Target, a transposase IS200-like domain-containing protein from Cytophagaceae: MKKYTFQPQAYYHISRRVAENAVLFREHDDYIHFLFLYCRQVQPIARTFAYCLLPDSFHLLIQFRDIAALNRHLEKTGEAPDLLEESCCNYLENQLDAFVENYEKSIPAHEYVSAAERLTAEWRCEEIADAVLAAQFVHLLHLFPAYHLQIQPDTFWPYSSLHSLKSDRHTFVERDIVHRWFGGREAFIRDASQVQVEIS

Starting nanobody, numbered sequentially along the chain: EVQLVESGGGLVQAGGSLRLSCAASGSLSNIFIMGWYRQAPGKQRVVVASINVLGIAHYSNSVKGRFTISRDNAKNTVYLQMNSLKPEDTAVYYCWLYIILKGFYWGQGTQVTVSS

Here is the predicted structure of the unmutated complex.
Amino acid sequence: MKKYTFQPQAYYHISRRVAENAVLFREHDDYIHFLFLYCRQVQPIARTFAYCLLPDSFHLLIQFRDIAALNRHLEKTGEAPDLLEESCCNYLENQLDAFVENYEKSIPAHEYVSAAERLTAEWRCEEIADAVLAAQFVHLLHLFPAYHLQIQPDTFWPYSSLHSLKSDRHTFVERDIVHRWFGGREAFIRDASQVQVEIS
Amino acid sequence: EVQLVESGGGLVQAGGSLRLSCAASGSLSNIFIMGWYRQAPGKQRVVVASINVLGIAHYSNSVKGRFTISRDNAKNTVYLQMNSLKPEDTAVYYCWLYIILKGFYWGQGTQVTVSS
């Protein structure tokens, strides 16, 4: 059985963590640049429902697009639009690897972290059976700052999708779909606020 | 070394009720989500219900209003109260849980059969 069995239209929680002595994001501009590259390189192949960026890791809740959409994307980039269901897994994995590699090439190396140590982290992938479970992962991803950074759960963490989902600002996140999983915008906001308060 | 043991399945007439239990044991730090999925013969598994550590639950549309999930965090146990059962609810029901950073763990399943 393959280590990563990415399928079109399936939901995934995916994450990547760099080595213990490394950081992925040092400052605000690194997070923003990551999200910029993400919108250009990952959004064409996947819908995004939630994300959380942490100094040494990131977490995504996504659904890969169907094969027809992936082939339309290949046409727009001038590549042969001949993906099949069996070849799609390798394509999706390669696109995610290329995205992370492009981000890592764009950040300056630090004296205390070697390139080899940054590259030891592996993808962690968990298939999410459907929207019932995906809704729970929206909550979980937004709690990761509290679990990983030892900050209060109600403390503002700017590098997650929570604020995009609570606001009406422009976002690449599939906000309307997420709100429907919770029974509407007001239900989402109520549940998200309850989770933040009760964990603290 | 996480283990999940389901109980409470059986045969019931349409309109009846059953209560499933699932007790978790082993290395159980940081359980965030517990839940149930079911698989009917020849069909794909589907998630029925989930509940997080704060008691917030989500249900599939097919069971909403009829099934209630609950959890007892002190006992690491999740329950599924199934009311107004229909023949379409016939399936093997599997308990599952999600441990933060460790992933999913699954039970062995318990058969639920609803006769018409």

None of these binders was made or tested, and all structures and binding effects are predictions.

## Mutant 1: L101F

L101F, in the binder's CDR3, was predicted to bind better and became the baseline. Leucine had only grazed target R124 and H148, whereas phenylalanine rested against Y147 on a target helix. Contact between the two aromatic rings probably supplied the gain.

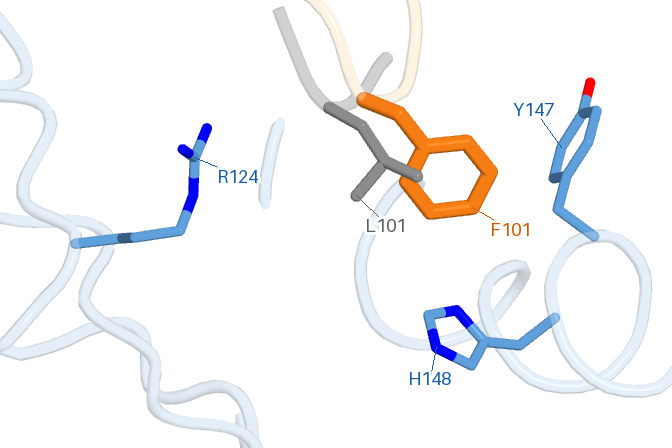
L101F beside target R124, Y147 and H148, with the old side chain gray, the new one orange and target residues blue. Throughout, dashed lines are the polar contacts of just the one model drawn; the discussion ignores those that don't recur across predictions.

## Mutant 2: I33V

Computed binding was essentially unchanged by I33V, and the baseline stood. The shorter CDR1 side chain still met target Q136 but no longer reached F137. Binder F32 gained contact with target Q136 while binder S50 lost some, so these changes may have offset each other.

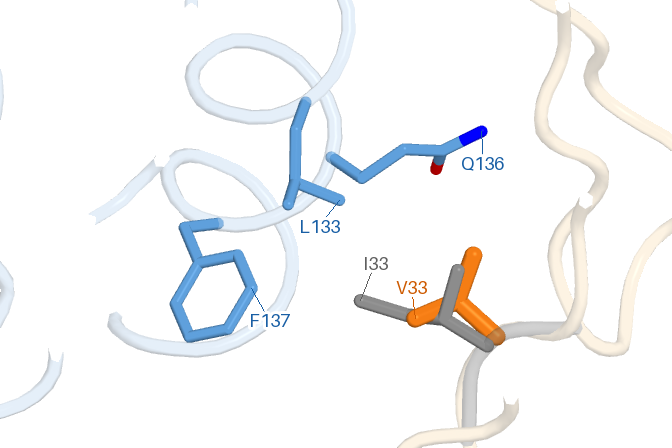
I33V beside target L133, Q136 and F137.

## Mutant 3: L28G+H58K+F104Y

The calculation strongly disfavored L28G+H58K+F104Y. Binder position 28 made no lasting target contact with either residue. In CDR2, K58 gave up histidine's contacts with target A135 and F182, lying against V132 and Q136. In CDR3, Y104 hydrogen-bonded to target H13 but left the nonpolar I128 and L133, and binder Y98 lost its hydrogen bond to target E126. Lost hydrophobic contact may have contributed, though no swap could be singled out.

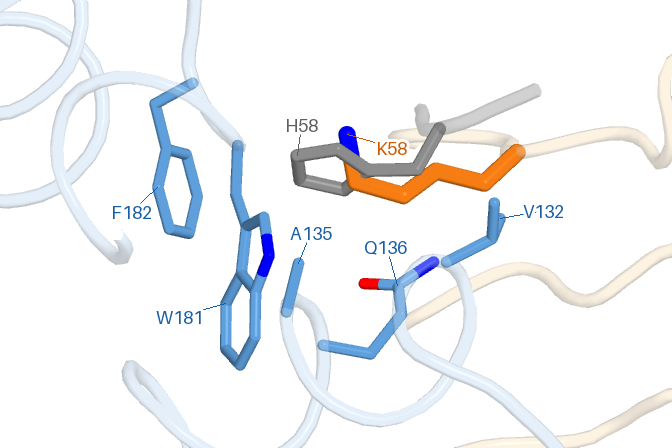
H58K beside target V132, A135, Q136 and F182.

## Mutant 4: S29R+Y59L+G103I

Computed binding fell sharply with S29R+Y59L+G103I. The original residues, one in each CDR, had only brushed target S200, V132 and E126, respectively. The mutant could not be placed reliably on the target, and those faint contacts did not explain why.

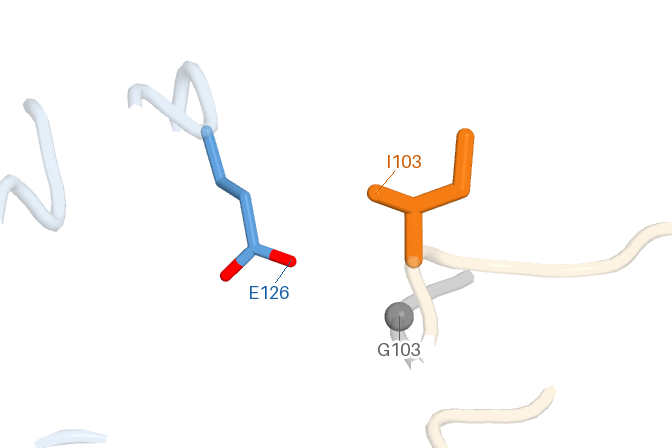
G103I near target E126, with the mutant laid onto the baseline's pose.

## Mutant 5: Y98N

Y98N was predicted to bind far worse. This CDR3 tyrosine had hydrogen-bonded to E126 on a target strand while lying against the helical residues F137 and L140. With asparagine, no dependable binding orientation emerged. Its short, polar side chain probably could not span the acidic residue and the hydrophobic patch as tyrosine had.

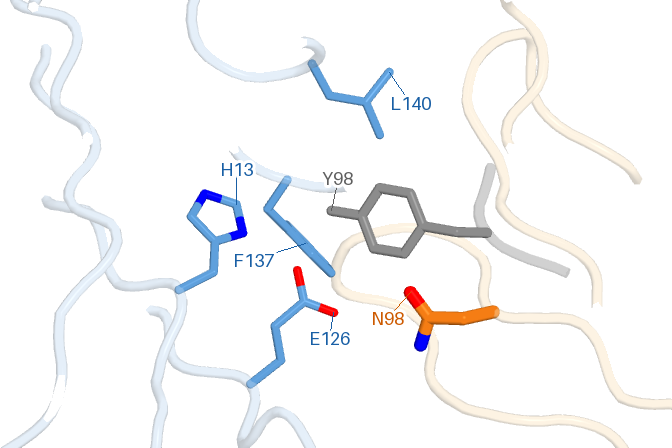
Y98N beside target E126, F137 and L140.

## Mutant 6: N52A

N52A, in CDR2, sent computed binding steeply down. Asparagine had nestled against target Q136 and hydrogen-bonded to it, while alanine scarcely reached it. An amide can both donate and accept hydrogen bonds and a methyl group can do neither, so the swap probably deprived the target glutamine of an important partner.

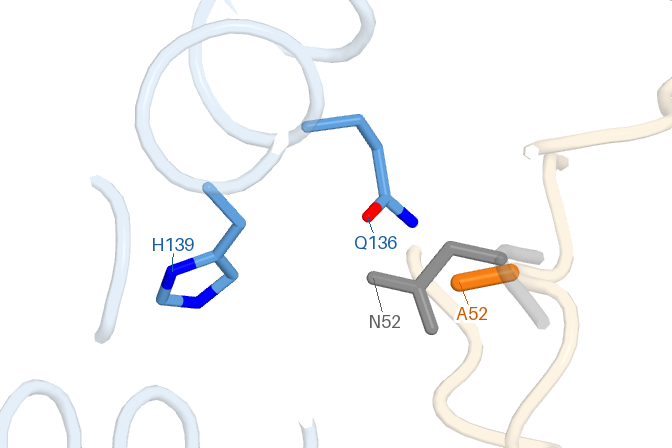
N52A beside target Q136 and H139.

## Mutant 7: F101P

F101P was disfavored by the calculation. Proline lost the contact with target Y147 and only skimmed R124. Binder S50 also lost contacts with target Q136, although binder F32 gained target V195 and I199. Removing the aromatic ring, restricting the CDR3 backbone, or both could account for the decline.

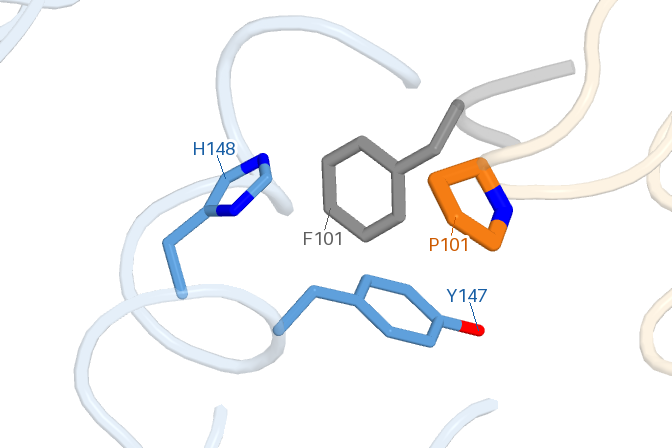
F101P beside target Y147 and H148.

## Mutant 8: F32W+Y59D+G103R

Much worse binding was predicted for F32W+Y59D+G103R, which gave no trustworthy complex. In CDR1, F32 had sat against target H139, L140 and L143, whereas binder Y59 and G103 were peripheral. Tryptophan may have been too bulky for that helical surface, but its effect could not be separated from those of the two new charges.

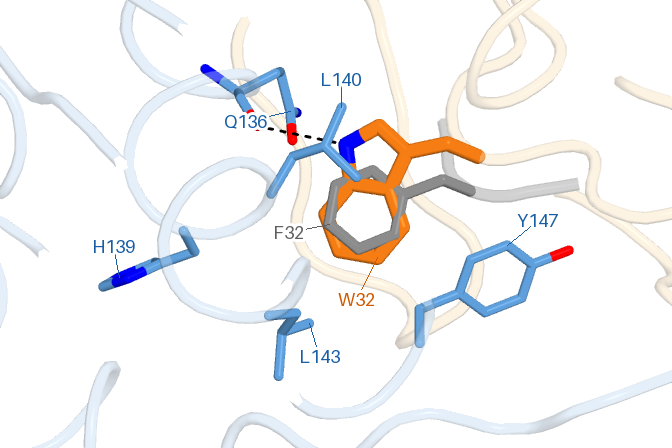
F32W beside target H139, L140 and L143.

## Mutant 9: H58Y

Computed binding went up with H58Y, which joined L101F in the baseline. Tyrosine preserved this CDR2 position's contacts with target A135, Q136 and F182 and added hydrogen bonds to H139 and D191. The longer, hydroxyl-tipped side chain apparently reached new polar partners without giving up ring packing. This seemed to outweigh losses elsewhere, including the contact between binder F104 and target I128.

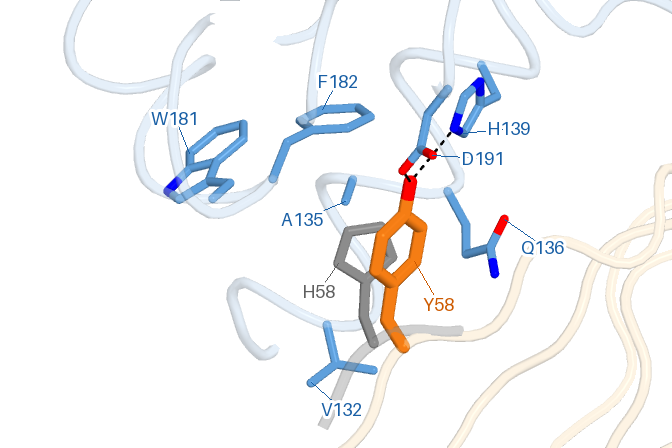
H58Y beside target A135, Q136, H139, F182 and D191.

## Mutant 10: N30K+Y58F+I100N

N30K+Y58F+I100N was predicted to bind worse. Lacking the hydroxyl, binder F58 lost the hydrogen bonds to target H139 and D191. In CDR3, N100 traded isoleucine's packing against target L140 and Y147 for a hydrogen bond to H148, while K30 in CDR1 settled against target Y147. Either the missing hydroxyl or the reduced nonpolar contact could have been responsible.

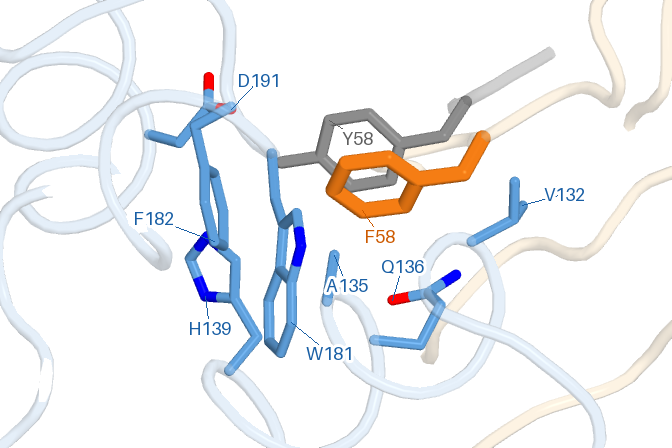
Y58F beside target Q136, H139, F182 and D191.

## Mutant 11: I33V+L54F+K102R

The calculation favored I33V+L54F+K102R, and all three swaps entered the baseline. In CDR2, L54 had touched target Q196, whereas F54 spread across L143, V195, E198 and I199 and made a backbone hydrogen bond with Q194. Binder V33 again lost target F137, and R102, like the lysine before it, hardly met target R124. Because I33V alone had been neutral, the ring's broader, largely hydrophobic contact was the likeliest contributor, although L54F was never examined alone.

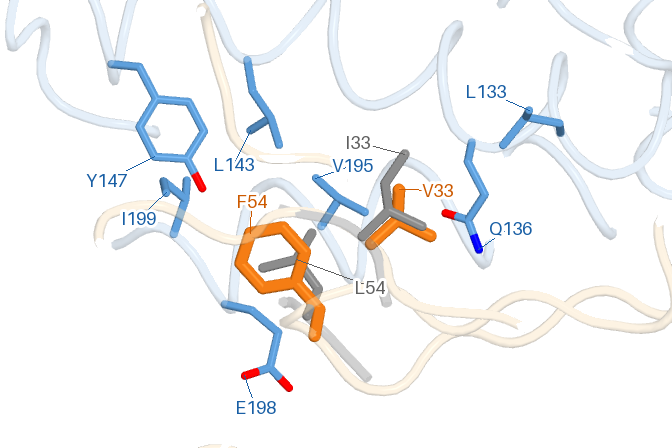
L54F and I33V beside target Q136, L143, V195, E198 and I199.

## Mutant 12: V33T+S50P+Y98T

With V33T+S50P+Y98T, computed binding dropped far below the baseline, and the binder's placement became uncertain. Binder V33 and S50 had both contacted target Q136, the serine through a hydrogen bond. Proline has neither a hydroxyl nor a backbone NH to donate, and threonine at binder position 98 lacks tyrosine's reach. Given the Y98N result, losing that tyrosine might have been enough by itself.

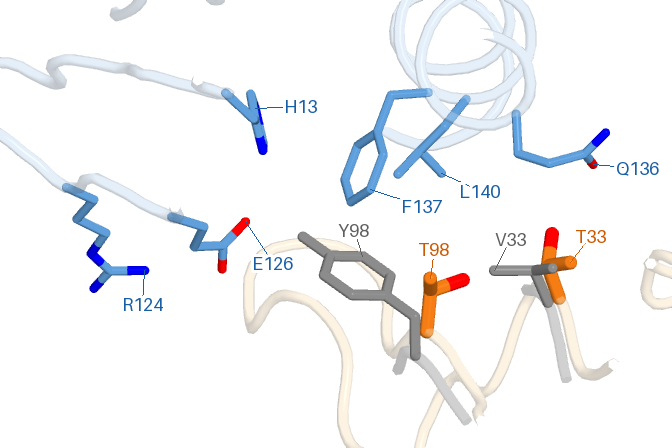
Y98T and V33T beside target E126, Q136, F137 and L140.

## Mutant 13: V53I+Y58K+F101E

V53I+Y58K+F101E was predicted to bind about as well as the baseline and was not adopted. Binder position 53 stayed off the interface. K58 lost target H139 but formed a salt bridge with D191 and, unlike in mutant 3, retained A135 and F182. Binder F101, which by now lay against target F144, gave way to a glutamate that formed a salt bridge with target R17 and kept a backbone hydrogen bond with R124. The charge pairs may have compensated for the lost aromatic contacts.

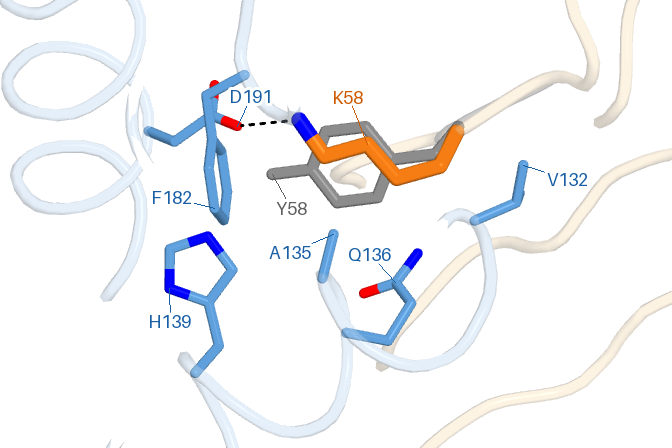
Y58K beside target A135, H139, F182 and D191.

## Mutant 14: N52Y+I100W+F101W

N52Y+I100W+F101W was heavily disfavored by the calculation, and no reliable bound arrangement was found. The swaps replaced the asparagine bonded to target Q136 and enlarged two CDR3 residues that had fitted against target L140, F144 and Y147. Crowding was plausible, as was loss of the hydrogen bond implicated by N52A.

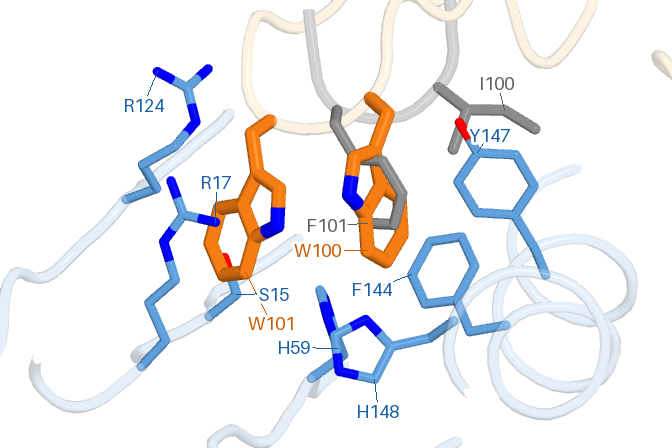
F101W and I100W beside target R124, F144, Y147 and H148.

## Mutant 15: R102H

R102H left computed binding about level, so arginine was retained. Both side chains made only glancing contact with target R124, which suggested that a positive charge at this CDR3 position mattered little.

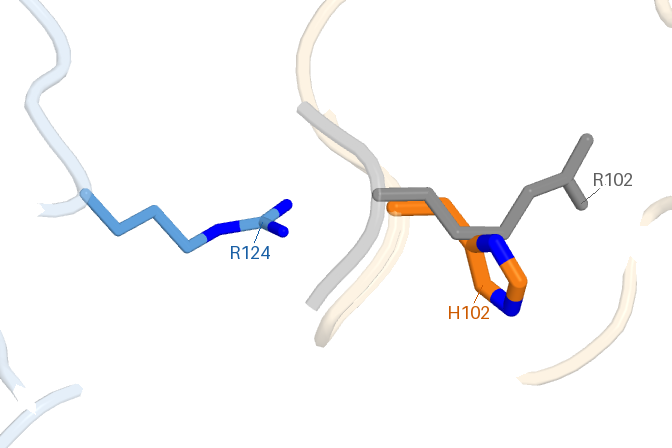
R102H beside target R124.

## Mutant 16: I56R+Y98P+G103S

A large fall in computed binding followed I56R+Y98P+G103S, leaving no credible model of the complex. In CDR2, I56 had made a backbone hydrogen bond with target Q136 and leaned on D191 and Q194, while binder G103 lay at the interface's edge. Proline removed the ring and hydroxyl of binder Y98, a likely cost given Y98N, though the other swaps may have added to it.

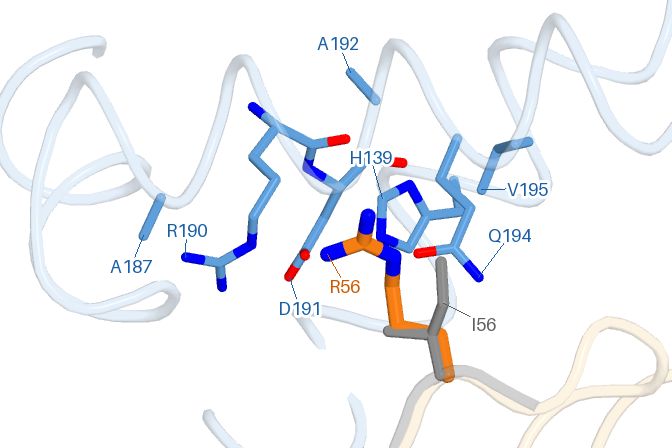
I56R near target H139, D191 and Q194, with the mutant laid onto the baseline's pose.

## Mutant 17: I100L

The calculation showed no clear preference for I100L, and the baseline was kept. Leucine covered target L140 and Y147 as isoleucine had, although binder F32 lost contact with target H139. This CDR3 site appeared to accept either branching pattern in a hydrophobic side chain of the same size.

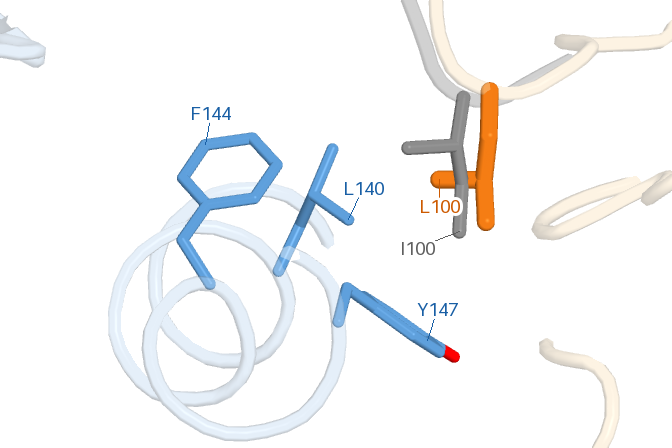
I100L beside target L140, F144 and Y147.

## Mutant 18: R102I

Predicted binding held steady with R102I, which was not carried forward. Isoleucine gained a backbone hydrogen bond with target R124 without evident benefit, consistent with a position tolerant of quite different side chains.

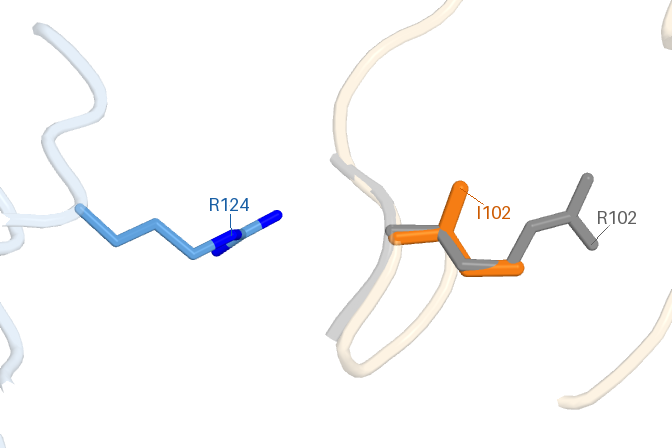
R102I beside target R124.

## Final design and target preferences

Mutant 11 was the best design overall. It carried I33V+L54F+H58Y+L101F+K102R, had a confidently modelled interface and was predicted to bind far better than the starting nanobody.

Final sequence: EVQLVESGGGLVQAGGSLRLSCAASGSLSNIFVMGWYRQAPGKQRVVVASINVFGIAYYSNSVKGRFTISRDNAKNTVYLQMNSLKPEDTAVYYCWLYIIFRGFYWGQGTQVTVSS

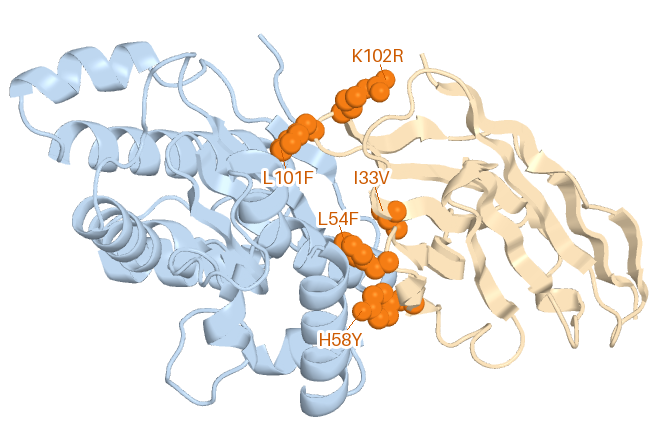
The final complex, with the target pale blue, the binder pale orange and side chains that differ from the start as orange spheres.

The predictions favored a binder that combined specific hydrogen bonds with broad hydrophobic coverage of the target's helices. Single swaps most clearly supported keeping asparagine at binder position 52, which engaged target Q136 alongside binder S50, and tyrosine at 98, which linked target E126 to F137 and L140. Position 58 did best with tyrosine, reaching target H139 and D191, and position 101 with phenylalanine near target F144 and Y147. Lysine at 58 and glutamate at 101 were tolerated in a mutant where each found an opposite charge.

The favored design also placed binder F54 against target L143, V195 and I199, and binder F32 and F104 on nonpolar patches around target L140 and L133, respectively, although these positions were varied only in combinations. Binder position 100 accepted isoleucine or leucine, and 102 was permissive. The calculations argued against shortening N52 or Y98 and against proline at 101. Less directly, they cautioned against tryptophan at 32, a small polar residue at 100, and enlarging 52, 100 and 101 together.